Minibinder design against a HIRAN domain-containing protein

A glutamate in a loop, just past an arginine and an isoleucine, marks this site on a HIRAN domain-containing protein from Pseudomonadota. The site continues along the helix that follows and onto nearby strands. The binder has 63 residues and meets it with two helices joined by a loop. All structures and binding effects described here come from computation, and none has been measured.

Target sequence: MIRRSFLRMFLGAAAHTALPTAAIAAPARRILLQTSPLAGFQYHDGQALWPLLRTGSPLQLSREADNRHDPRAVAVLFMGRRIGYIPRIENTAISQLLDRGEKLSASVATLEESRNPWRRVSVAVELVA

Starting binder sequence: ERRERRRRLARLLRFMIRDYVEMMRDADSDGDFDDDEARTILATNASRIRAILRVLEEEEEEE

Predicted complex (target, then binder):
């Protein structure tokens, strides 16, 4: 399936043959929107997943519009398991962009061993064009 | 396409900033439970939105 099913994800065999600049042809542009500490790390699966987390690890954002405690809640997942949330004090732009179908990408920006859970992980959120 | 998307997002962010300014004013006048926390949440969110707007406007100018 390299050419049809999997390669549809890459969109790209023909693009590879265009030029060396096709290898650097304008992929989806990424614009860093914000970097935030991860809220609630101590209350979810972050402790169990800590040995696997690395700077640059891909994270997923999951909009929780029905969260009764925060209608703008955005959960942060690693390998499909929740490790925390984007902080309430700075989640409005991210939640609203997600609600409007914008493509966002998240990753681990920094990691630190700390007794303060708020310092353990920070999340970079990028707009994907 | 890319420019129009950024313009649409910038308009959305400007709209959100206006809403947050109005919410901060209403929270100040209502004496809501946890007023200081609510005010901080609104102000910090507004500051974050302004920062994102600035990034999007800079990208638009470069094109």
């Amino acid at each position: 399936m390299i050419r049809r099913s999997f390669l549809r994800m890459f969109l790209g065999a023909a693009a590879h043959t265009a030029l060396p600049t096709a290898a650097i042809a304008a992929p989806a542009r990424r614009i860093l929107l914000q970097t935030s500490p991860l809220a609630g790390f101590q209350y979810h699966d972050g402790q169990a997943l800590w040995p696997l987390l690395r700077t640059g690890s891909p994270l997923q954002l999951s909009r929780e519009a029905d969260n009764r405690h925060d209608p703008r809640a955005v959960a942060v997942l690693f390998m499909g398991r929740r490790i925390g949330y984007i902080p309430r004090i700075e989640n409005t732009a991210i939640s609203q962009l997600l609600d409007r179908g914008e493509k966002l990408s998240a990753s681990v920006a920094t990691l630190e061993e700390s007794r303060n859970p708020w310092r353990r992980v920070s999340v970079a959120v990028e707009l994907v064009a | 396409e890319r420019r129009e998307r950024r313009r649409r997002l910038a308009r959305l962010l400007r709209f959100m900033i206006r809403d947050y300014v109005e919410m901060m004013r209403d929270a100040d006048s209502d004496g809501d439970f946890d007023d200081d926390e609510a005010r901080t949440i609104l102000a910090t969110n507004a500051s974050r939105i302004r920062a994102i707007l600035r990034v999007l406007e800079e990208e638009e100018e470069e094109e």

At the start, the binder's first helix lays Leu9 against target Glu102 and Leu127, while Leu12, Met16 and Tyr20 follow the target helix at Arg100, Gln96 and Thr92, respectively. On the binder's second helix, Asn45 meets target Thr92, Ile49 meets Ala93 and Ile52 meets Leu33. Binder Glu37, Arg48 and Glu59 form salt bridges with target Arg88, Glu90 and Arg29, in that order. Each round makes substitutions in the current lead, which is initially the starting design.

Round 1. Ile41Ala is predicted to impair binding severely. Ile41, on the binder's second helix, only grazes target Ile89, yet with alanine there the binder cannot be placed reliably. The branched side chain may supply nonpolar bulk that seats the helix against the target loop. The substitution is dropped.

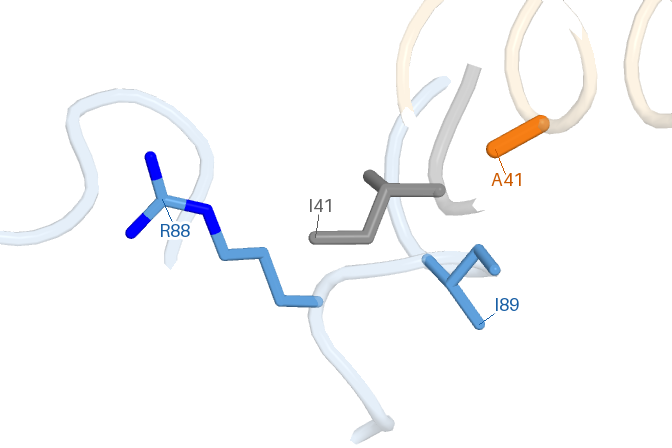
Ile41Ala near target Arg88 and Ile89, with the old side chain gray, the new one orange and target residues blue. Only one of the repeated predictions is pictured each time, with dashes for its possible hydrogen bonds; the text follows the consensus of the predictions, so the two can differ.

Round 2. Arg7Glu/Tyr20Phe leaves predicted binding about the same. Both positions are on the first helix, and position 7 has no lasting target contact with either charge. Tyr20 rests on target Thr92, whereas Phe20, lacking the hydroxyl, just brushes Gln96. The binder shifts, losing the contact of its Asn45 with Thr92 and the bridge from its Arg48 to Glu90. In exchange, binder Asp19 pairs with target Arg100, Phe33 meets Arg88 and Arg48 meets Leu33. Gains and losses may cancel, and the current lead is unchanged.

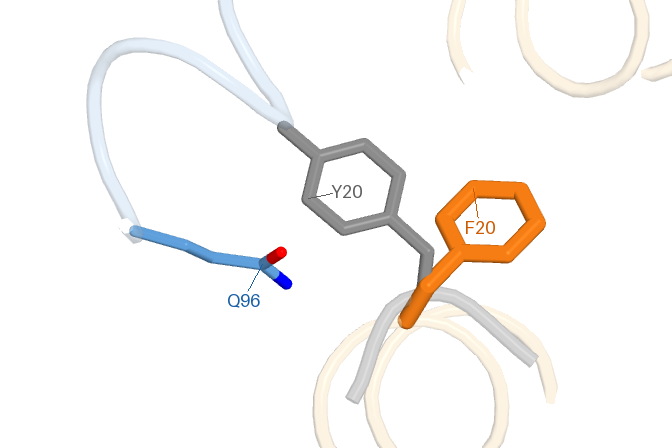
Tyr20Phe near target Gln96, with the old binder overlaid on the new pose.

Round 3. With Arg48Glu, predicted binding is much weaker. Arg48, on the second helix, lies against target Gln34 and pairs with Glu90, and the variant has no dependable pose. Reversing the charge puts an acid near an acid, so repulsion is a plausible cause. Arginine stays.

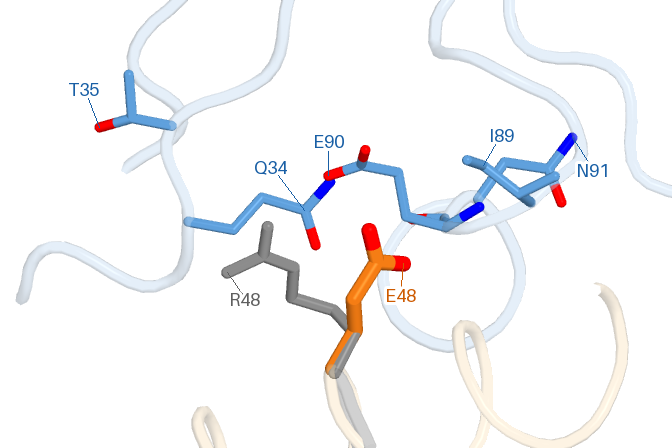
Arg48Glu overlaid on the earlier pose, near target Gln34, Ile89, Glu90 and Asn91.

Round 4. Arg5Ala gives a far poorer predicted binder. Arg5, early in the first helix, makes only glancing contact with target Ala129, but the alanine variant finds no convincing placement. So light a contact does not explain the loss. The variant is set aside.

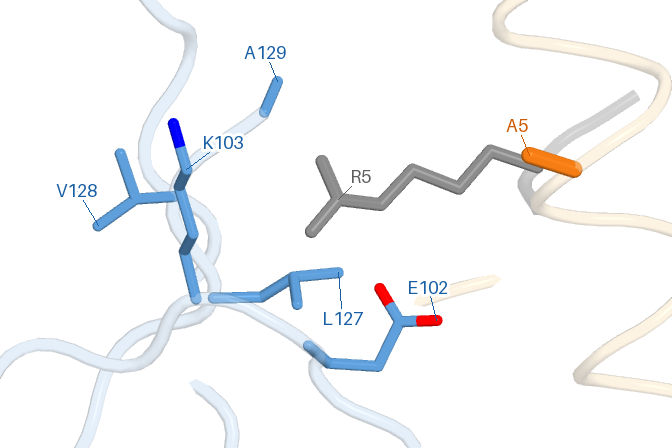
Arg5Ala overlaid on the earlier pose, near target Glu102, Leu127 and Ala129.

Round 5. The Leu56Gly variant is predicted to bind much more weakly. Leu56, late in the second helix, skims target Ile31, and with glycine the position of the binder becomes uncertain. Glycine removes the nonpolar side chain and favors helices poorly, so the cost may lie in the binder's own structure as well as at the interface. Leucine is retained.

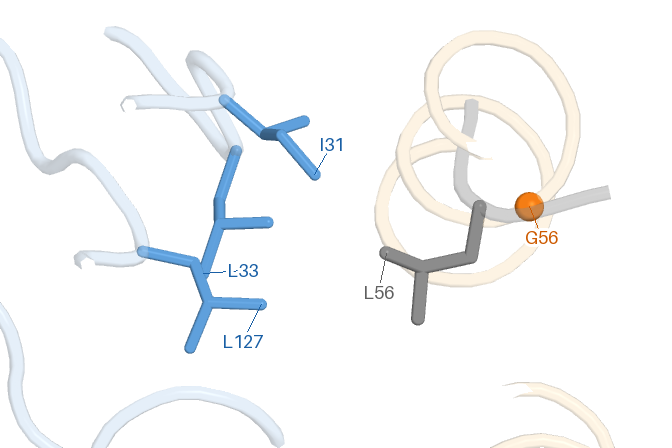
Leu56Gly overlaid on the earlier pose, near target Ile31, Leu33 and Leu127.

Round 6. Met16His/Val55Ala is predicted to impair binding greatly. Met16 on the first helix lies against target Gln96, and Val55 on the second lightly touches Ile31. No reliable complex emerges for the variant. Histidine is stiffer and more polar than methionine, and alanine offers less surface than valine, so either could be responsible. Neither is kept.

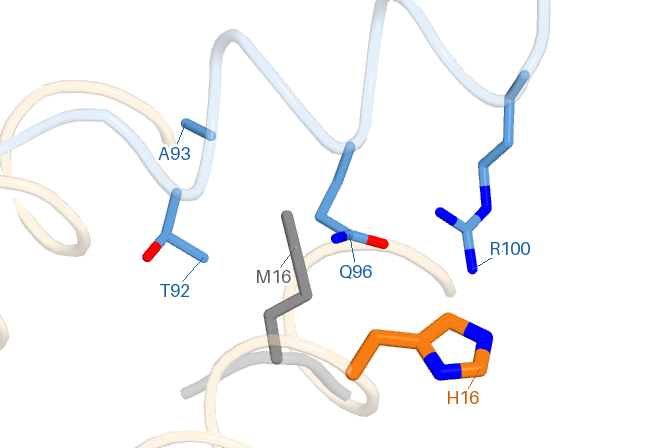
Met16His overlaid on the earlier pose, near target Thr92, Ala93, Gln96 and Arg100.

Round 7. Predicted binding is much weaker with Arg5Phe. The faint contact with target Ala129 gives way to an unresolved pose, as it does with alanine. Since a small and a large nonpolar residue fare alike, arginine's charge or polarity may matter, although the contacts do not show how. The current lead stands.

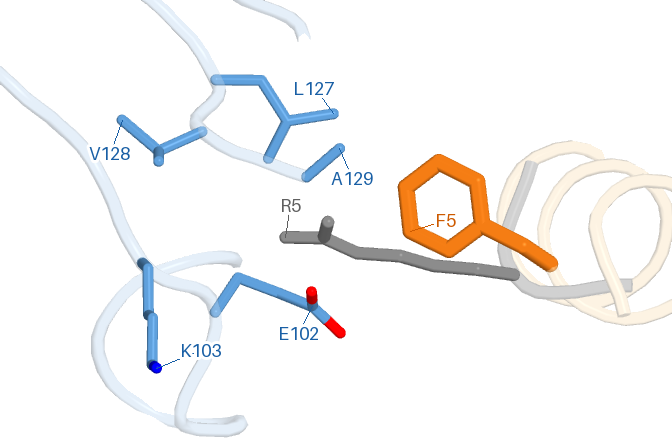
Arg5Phe overlaid on the earlier pose, near target Glu102, Leu127 and Ala129.

Round 8. Met16Arg/Arg48Gln yields a much poorer predicted binder. The pair replaces the side chain lying on target Gln96 and the one bridging to Glu90, and the binder has no trustworthy placement afterward. Arginine at 16 would bring positive charge near target Arg100, while glutamine at 48 cannot form a salt bridge. This round cannot separate the two effects, and the pair is discarded.

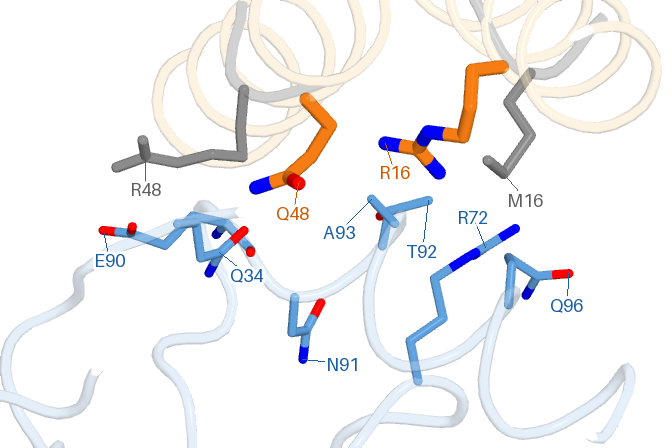
Met16Arg/Arg48Gln overlaid on the earlier pose, near target Gln34, Glu90, Ala93 and Gln96.

Round 9. Leu56Pro is predicted to weaken binding sharply. In place of leucine's light touch on target Ile31, there is no settled pose. Proline lacks the backbone NH needed for helical hydrogen bonding. Taken with the glycine result, this suggests that the second helix needs to stay intact here. The starting design remains the current lead.

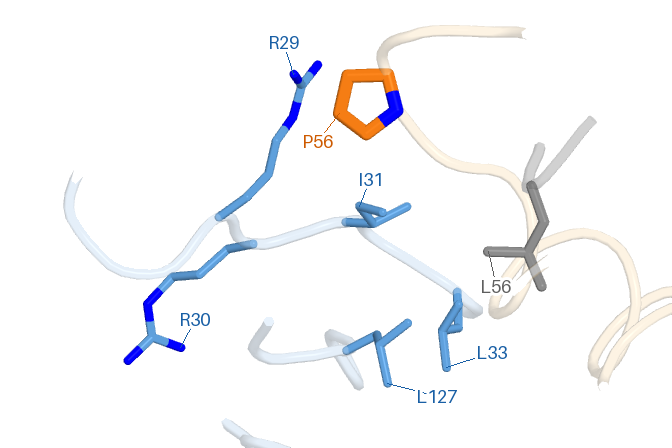
Leu56Pro overlaid on the earlier pose, near target Arg29, Ile31, Leu33 and Leu127.

Round 10. Leu12Thr/Asn45Gln is predicted to improve binding. On the first helix, Thr12 keeps leucine's contact with target Arg100 and also lies against Glu102, forming a hydrogen bond to it. A small hydroxyl side chain plausibly suits these charged neighbors. On the second helix, Asn45 rests on target Thr92, while the longer Gln45 only skims Thr92 and Glu90.

Elsewhere, binder Arg6 settles against target Ala129 and binder Tyr20 gains a hydrogen bond to the backbone of Ala93, while the bridge from Arg48 to Glu90 disappears. Neither substitution can be credited alone, and both enter the current lead.

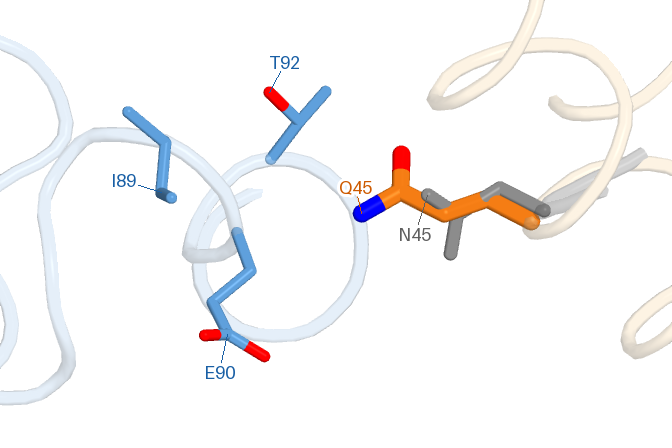
Asn45Gln near target Ile89, Glu90 and Thr92, with the old binder overlaid on the new pose.

Round 11. Asp19Glu/Met23Ser makes predicted binding far weaker. In the current lead, Asp19 on the first helix pairs with target Arg100, and Met23, one turn along, brushes Thr92. The variant cannot be positioned with any certainty. Glutamate keeps the charge but changes its reach, and serine removes most of a nonpolar side chain. Either may be the cause, and neither is adopted.

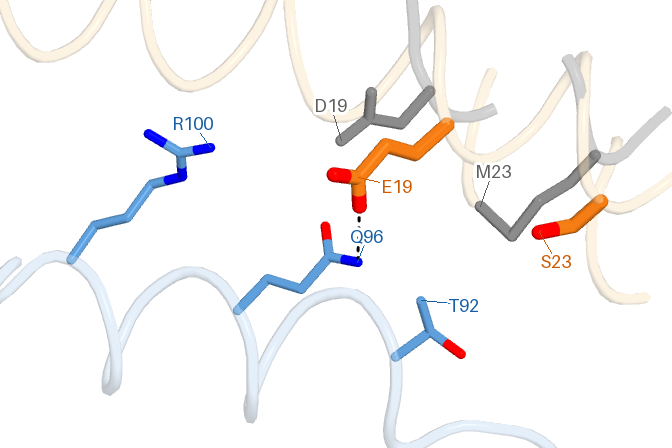
Asp19Glu/Met23Ser near target Thr92, Gln96 and Arg100.

Round 12. The Arg8Tyr/Arg48Trp variant is predicted to bind far more weakly. Arg8 on the first helix forms a salt bridge with target Glu102, while Arg48 now only grazes Leu32 and Leu33. With both aromatics in place, no credible pose is found. The lost charge pair, a bulky indole crowding the target strand, or both could account for this. The current lead is unchanged.

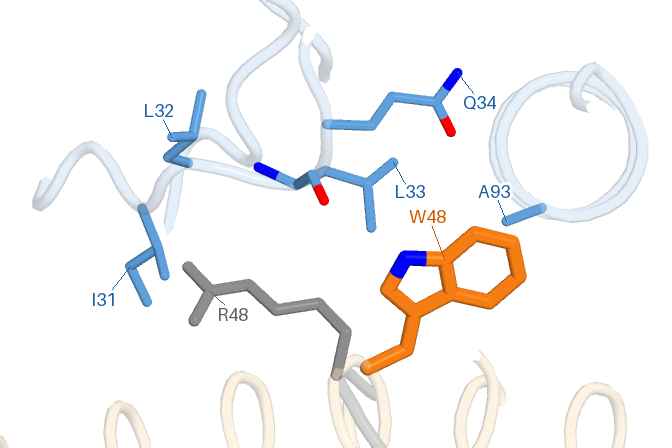
Arg48Trp overlaid on the earlier pose, near target Leu32, Leu33, Gln34 and Ala93.

Round 13. Arg48Gln gives a better predicted binder. Where arginine just reaches target Leu32 and Leu33, glutamine forms a hydrogen bond to the Leu32 backbone and sits against Leu33. A neutral amide is a natural partner for the backbone of a strand, and arginine has no bridge to Glu90 left to lose. The different outcome in round 8 may therefore reflect Met16Arg, or the earlier background in which that bridge is present. Gln48 joins Thr12 and Gln45 in the current lead.

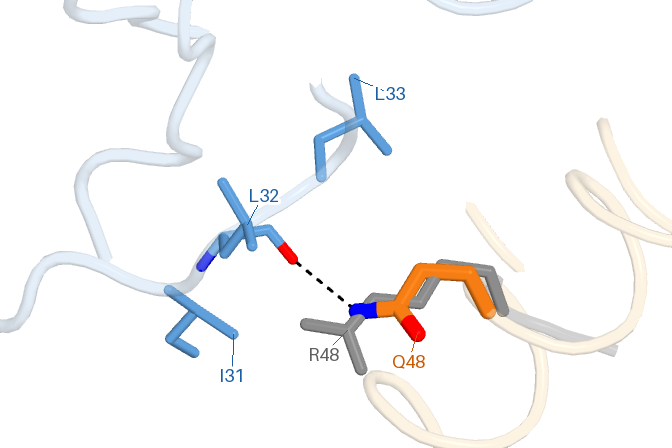
Arg48Gln near target Ile31, Leu32 and Leu33.

Round 14. Tyr20Phe, this time alone, is predicted to impair binding heavily. Tyr20 lies on target Thr92 and Ala93 and hydrogen-bonds to the Ala93 backbone, while phenylalanine makes only a faint contact with Gln96. Binder Gln48 also loses its bond to target Leu32. The hydroxyl appears to anchor this pose. That would fit the unchanged outcome of round 2, where the starting design has no such bond to lose, although Arg7Glu complicates the comparison. Tyrosine stays.

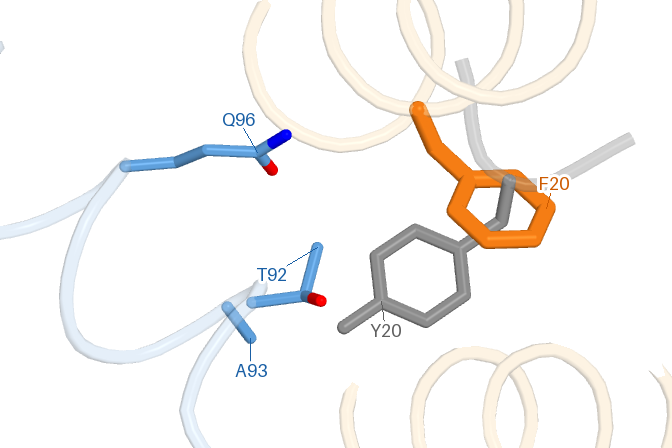
Tyr20Phe near target Thr92, Ala93 and Gln96.

Round 15. Ile41Ala, now made in the current lead, gives much weaker predicted binding. Ile41 sits against target Ile89 and Glu90, whereas alanine hardly reaches Ile89, and the binder moves. Binder Arg5 now meets target Arg29 and bonds to the Pro27 backbone, and Leu9 meets Ile31. Lost are the contacts of binder Arg6 with target Ala129, Leu9 with Glu102 and Thr12 with Arg100. As in round 1, bulk at 41 seems to hold the binder in register, and isoleucine is kept.

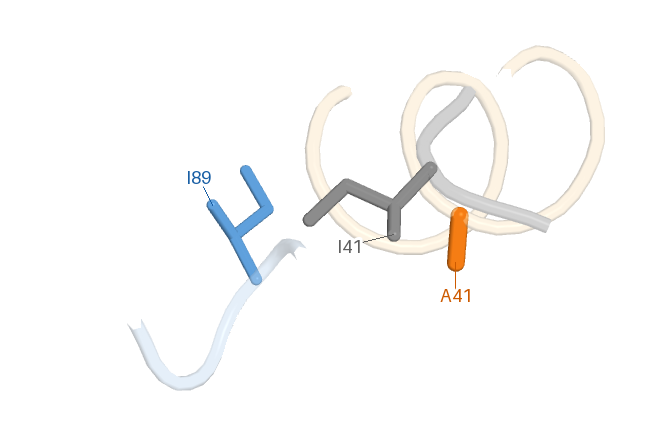
Ile41Ala near target Ile89, with the old binder overlaid on the new pose.

Round 16. Leu9Phe produces a far poorer predicted binder. Leu9 on the first helix fits against target Glu102 and Ala129, and the phenylalanine variant lacks a reliable pose. The larger, rigid ring may not fit the space that leucine occupies. It is not carried forward.

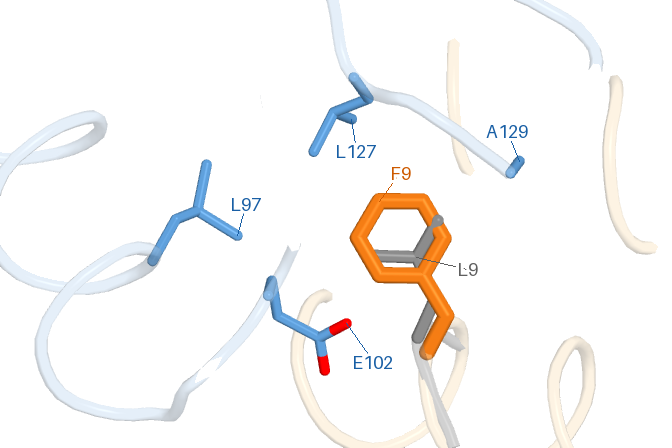
Leu9Phe overlaid on the earlier pose, near target Leu97, Glu102, Leu127 and Ala129.

Round 17. With Met16Phe, the design is predicted to bind much more weakly. Methionine covers target Ala93, Gln96 and Leu97. Phenylalanine keeps Ala93 and Leu97 but trades Gln96 for Leu33, and the pose changes. Binder Leu9 gains target Ile31 and binder Glu58 pairs with Arg29, but the same first-helix contacts vanish as in round 15. The spot seems to suit a slim, flexible, nonpolar chain, which is also consistent with the paired histidine and arginine variants. Methionine remains.

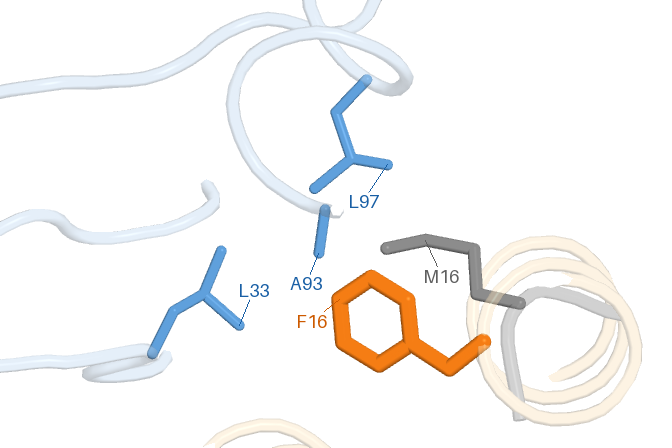
Met16Phe near target Leu33, Ala93 and Leu97, with the old binder overlaid on the new pose.

Round 18. Predicted binding is stronger with Ala38Tyr. Alanine, early in the second helix, only brushes target Ile89, and tyrosine extends to Arg72 and Thr92 as well, though all these contacts are light. Phe33 in the binder's loop also comes to rest on target Arg88 and Ile89. The gain may come partly from the larger ring helping to settle that loop against the target. Tyr38 is carried into the current lead.

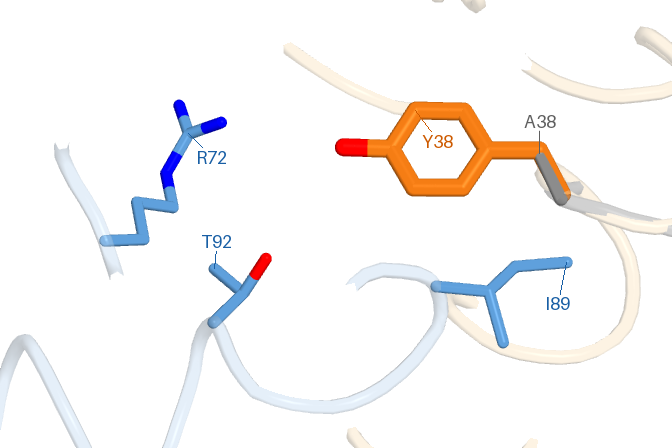
Ala38Tyr near target Arg72, Ile89 and Thr92.

The best design overall carries Leu12Thr/Ala38Tyr/Asn45Gln/Arg48Gln. It is a far better predicted binder than the start, and its interface is modelled with confidence.

Final binder sequence: ERRERRRRLARTLRFMIRDYVEMMRDADSDGDFDDDEYRTILATQASQIRAILRVLEEEEEEE

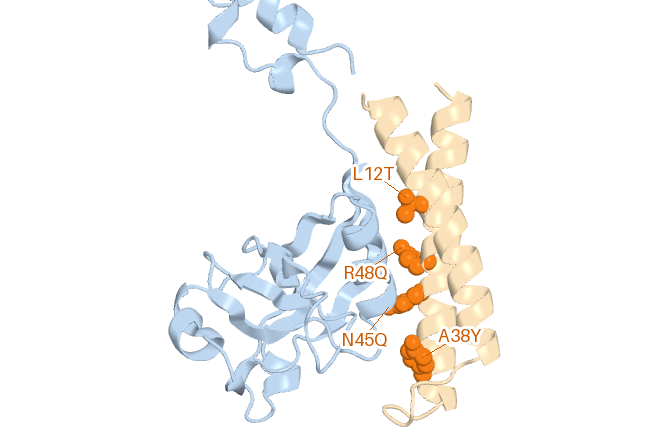
The final complex, with the target pale blue, the binder pale orange and side chains that differ from the start as orange spheres.

The predictions favor a binder with closely fitted nonpolar side chains: Leu9 against target Glu102 and Leu127, Met16 against Ala93, Gln96 and Leu97, and Ile41 against Ile89 and Glu90. In the final model, binder Ile52 also covers target Ile31, Leu33 and Leu127. Beside the target's Arg88 and Ile89 there is room for aromatics, supplied by binder Phe33 and Tyr38.

Neutral hydrogen-bonding groups are favored around this core. Binder Tyr20 bonds to the target backbone at Ala93 and Gln48 to the backbone at Leu32, and single substitutions support both. Thr12 bonds to target Glu102, and Gln45 ends up bonding to Gln34 and the Glu90 backbone, though these two are supported only as a pair. Complementary charges complete the model, with binder Arg8, Asp32 and Glu59 facing target Glu102, Arg88 and Arg29, respectively.

The predictions argue against phenylalanine at binder positions 9 and 16, alanine at 41, an acid at 48, and removing the Tyr20 hydroxyl once it is engaged. They also disfavor glycine or proline at 56 and alanine or phenylalanine at 5, even though the original residues there make little contact with the target.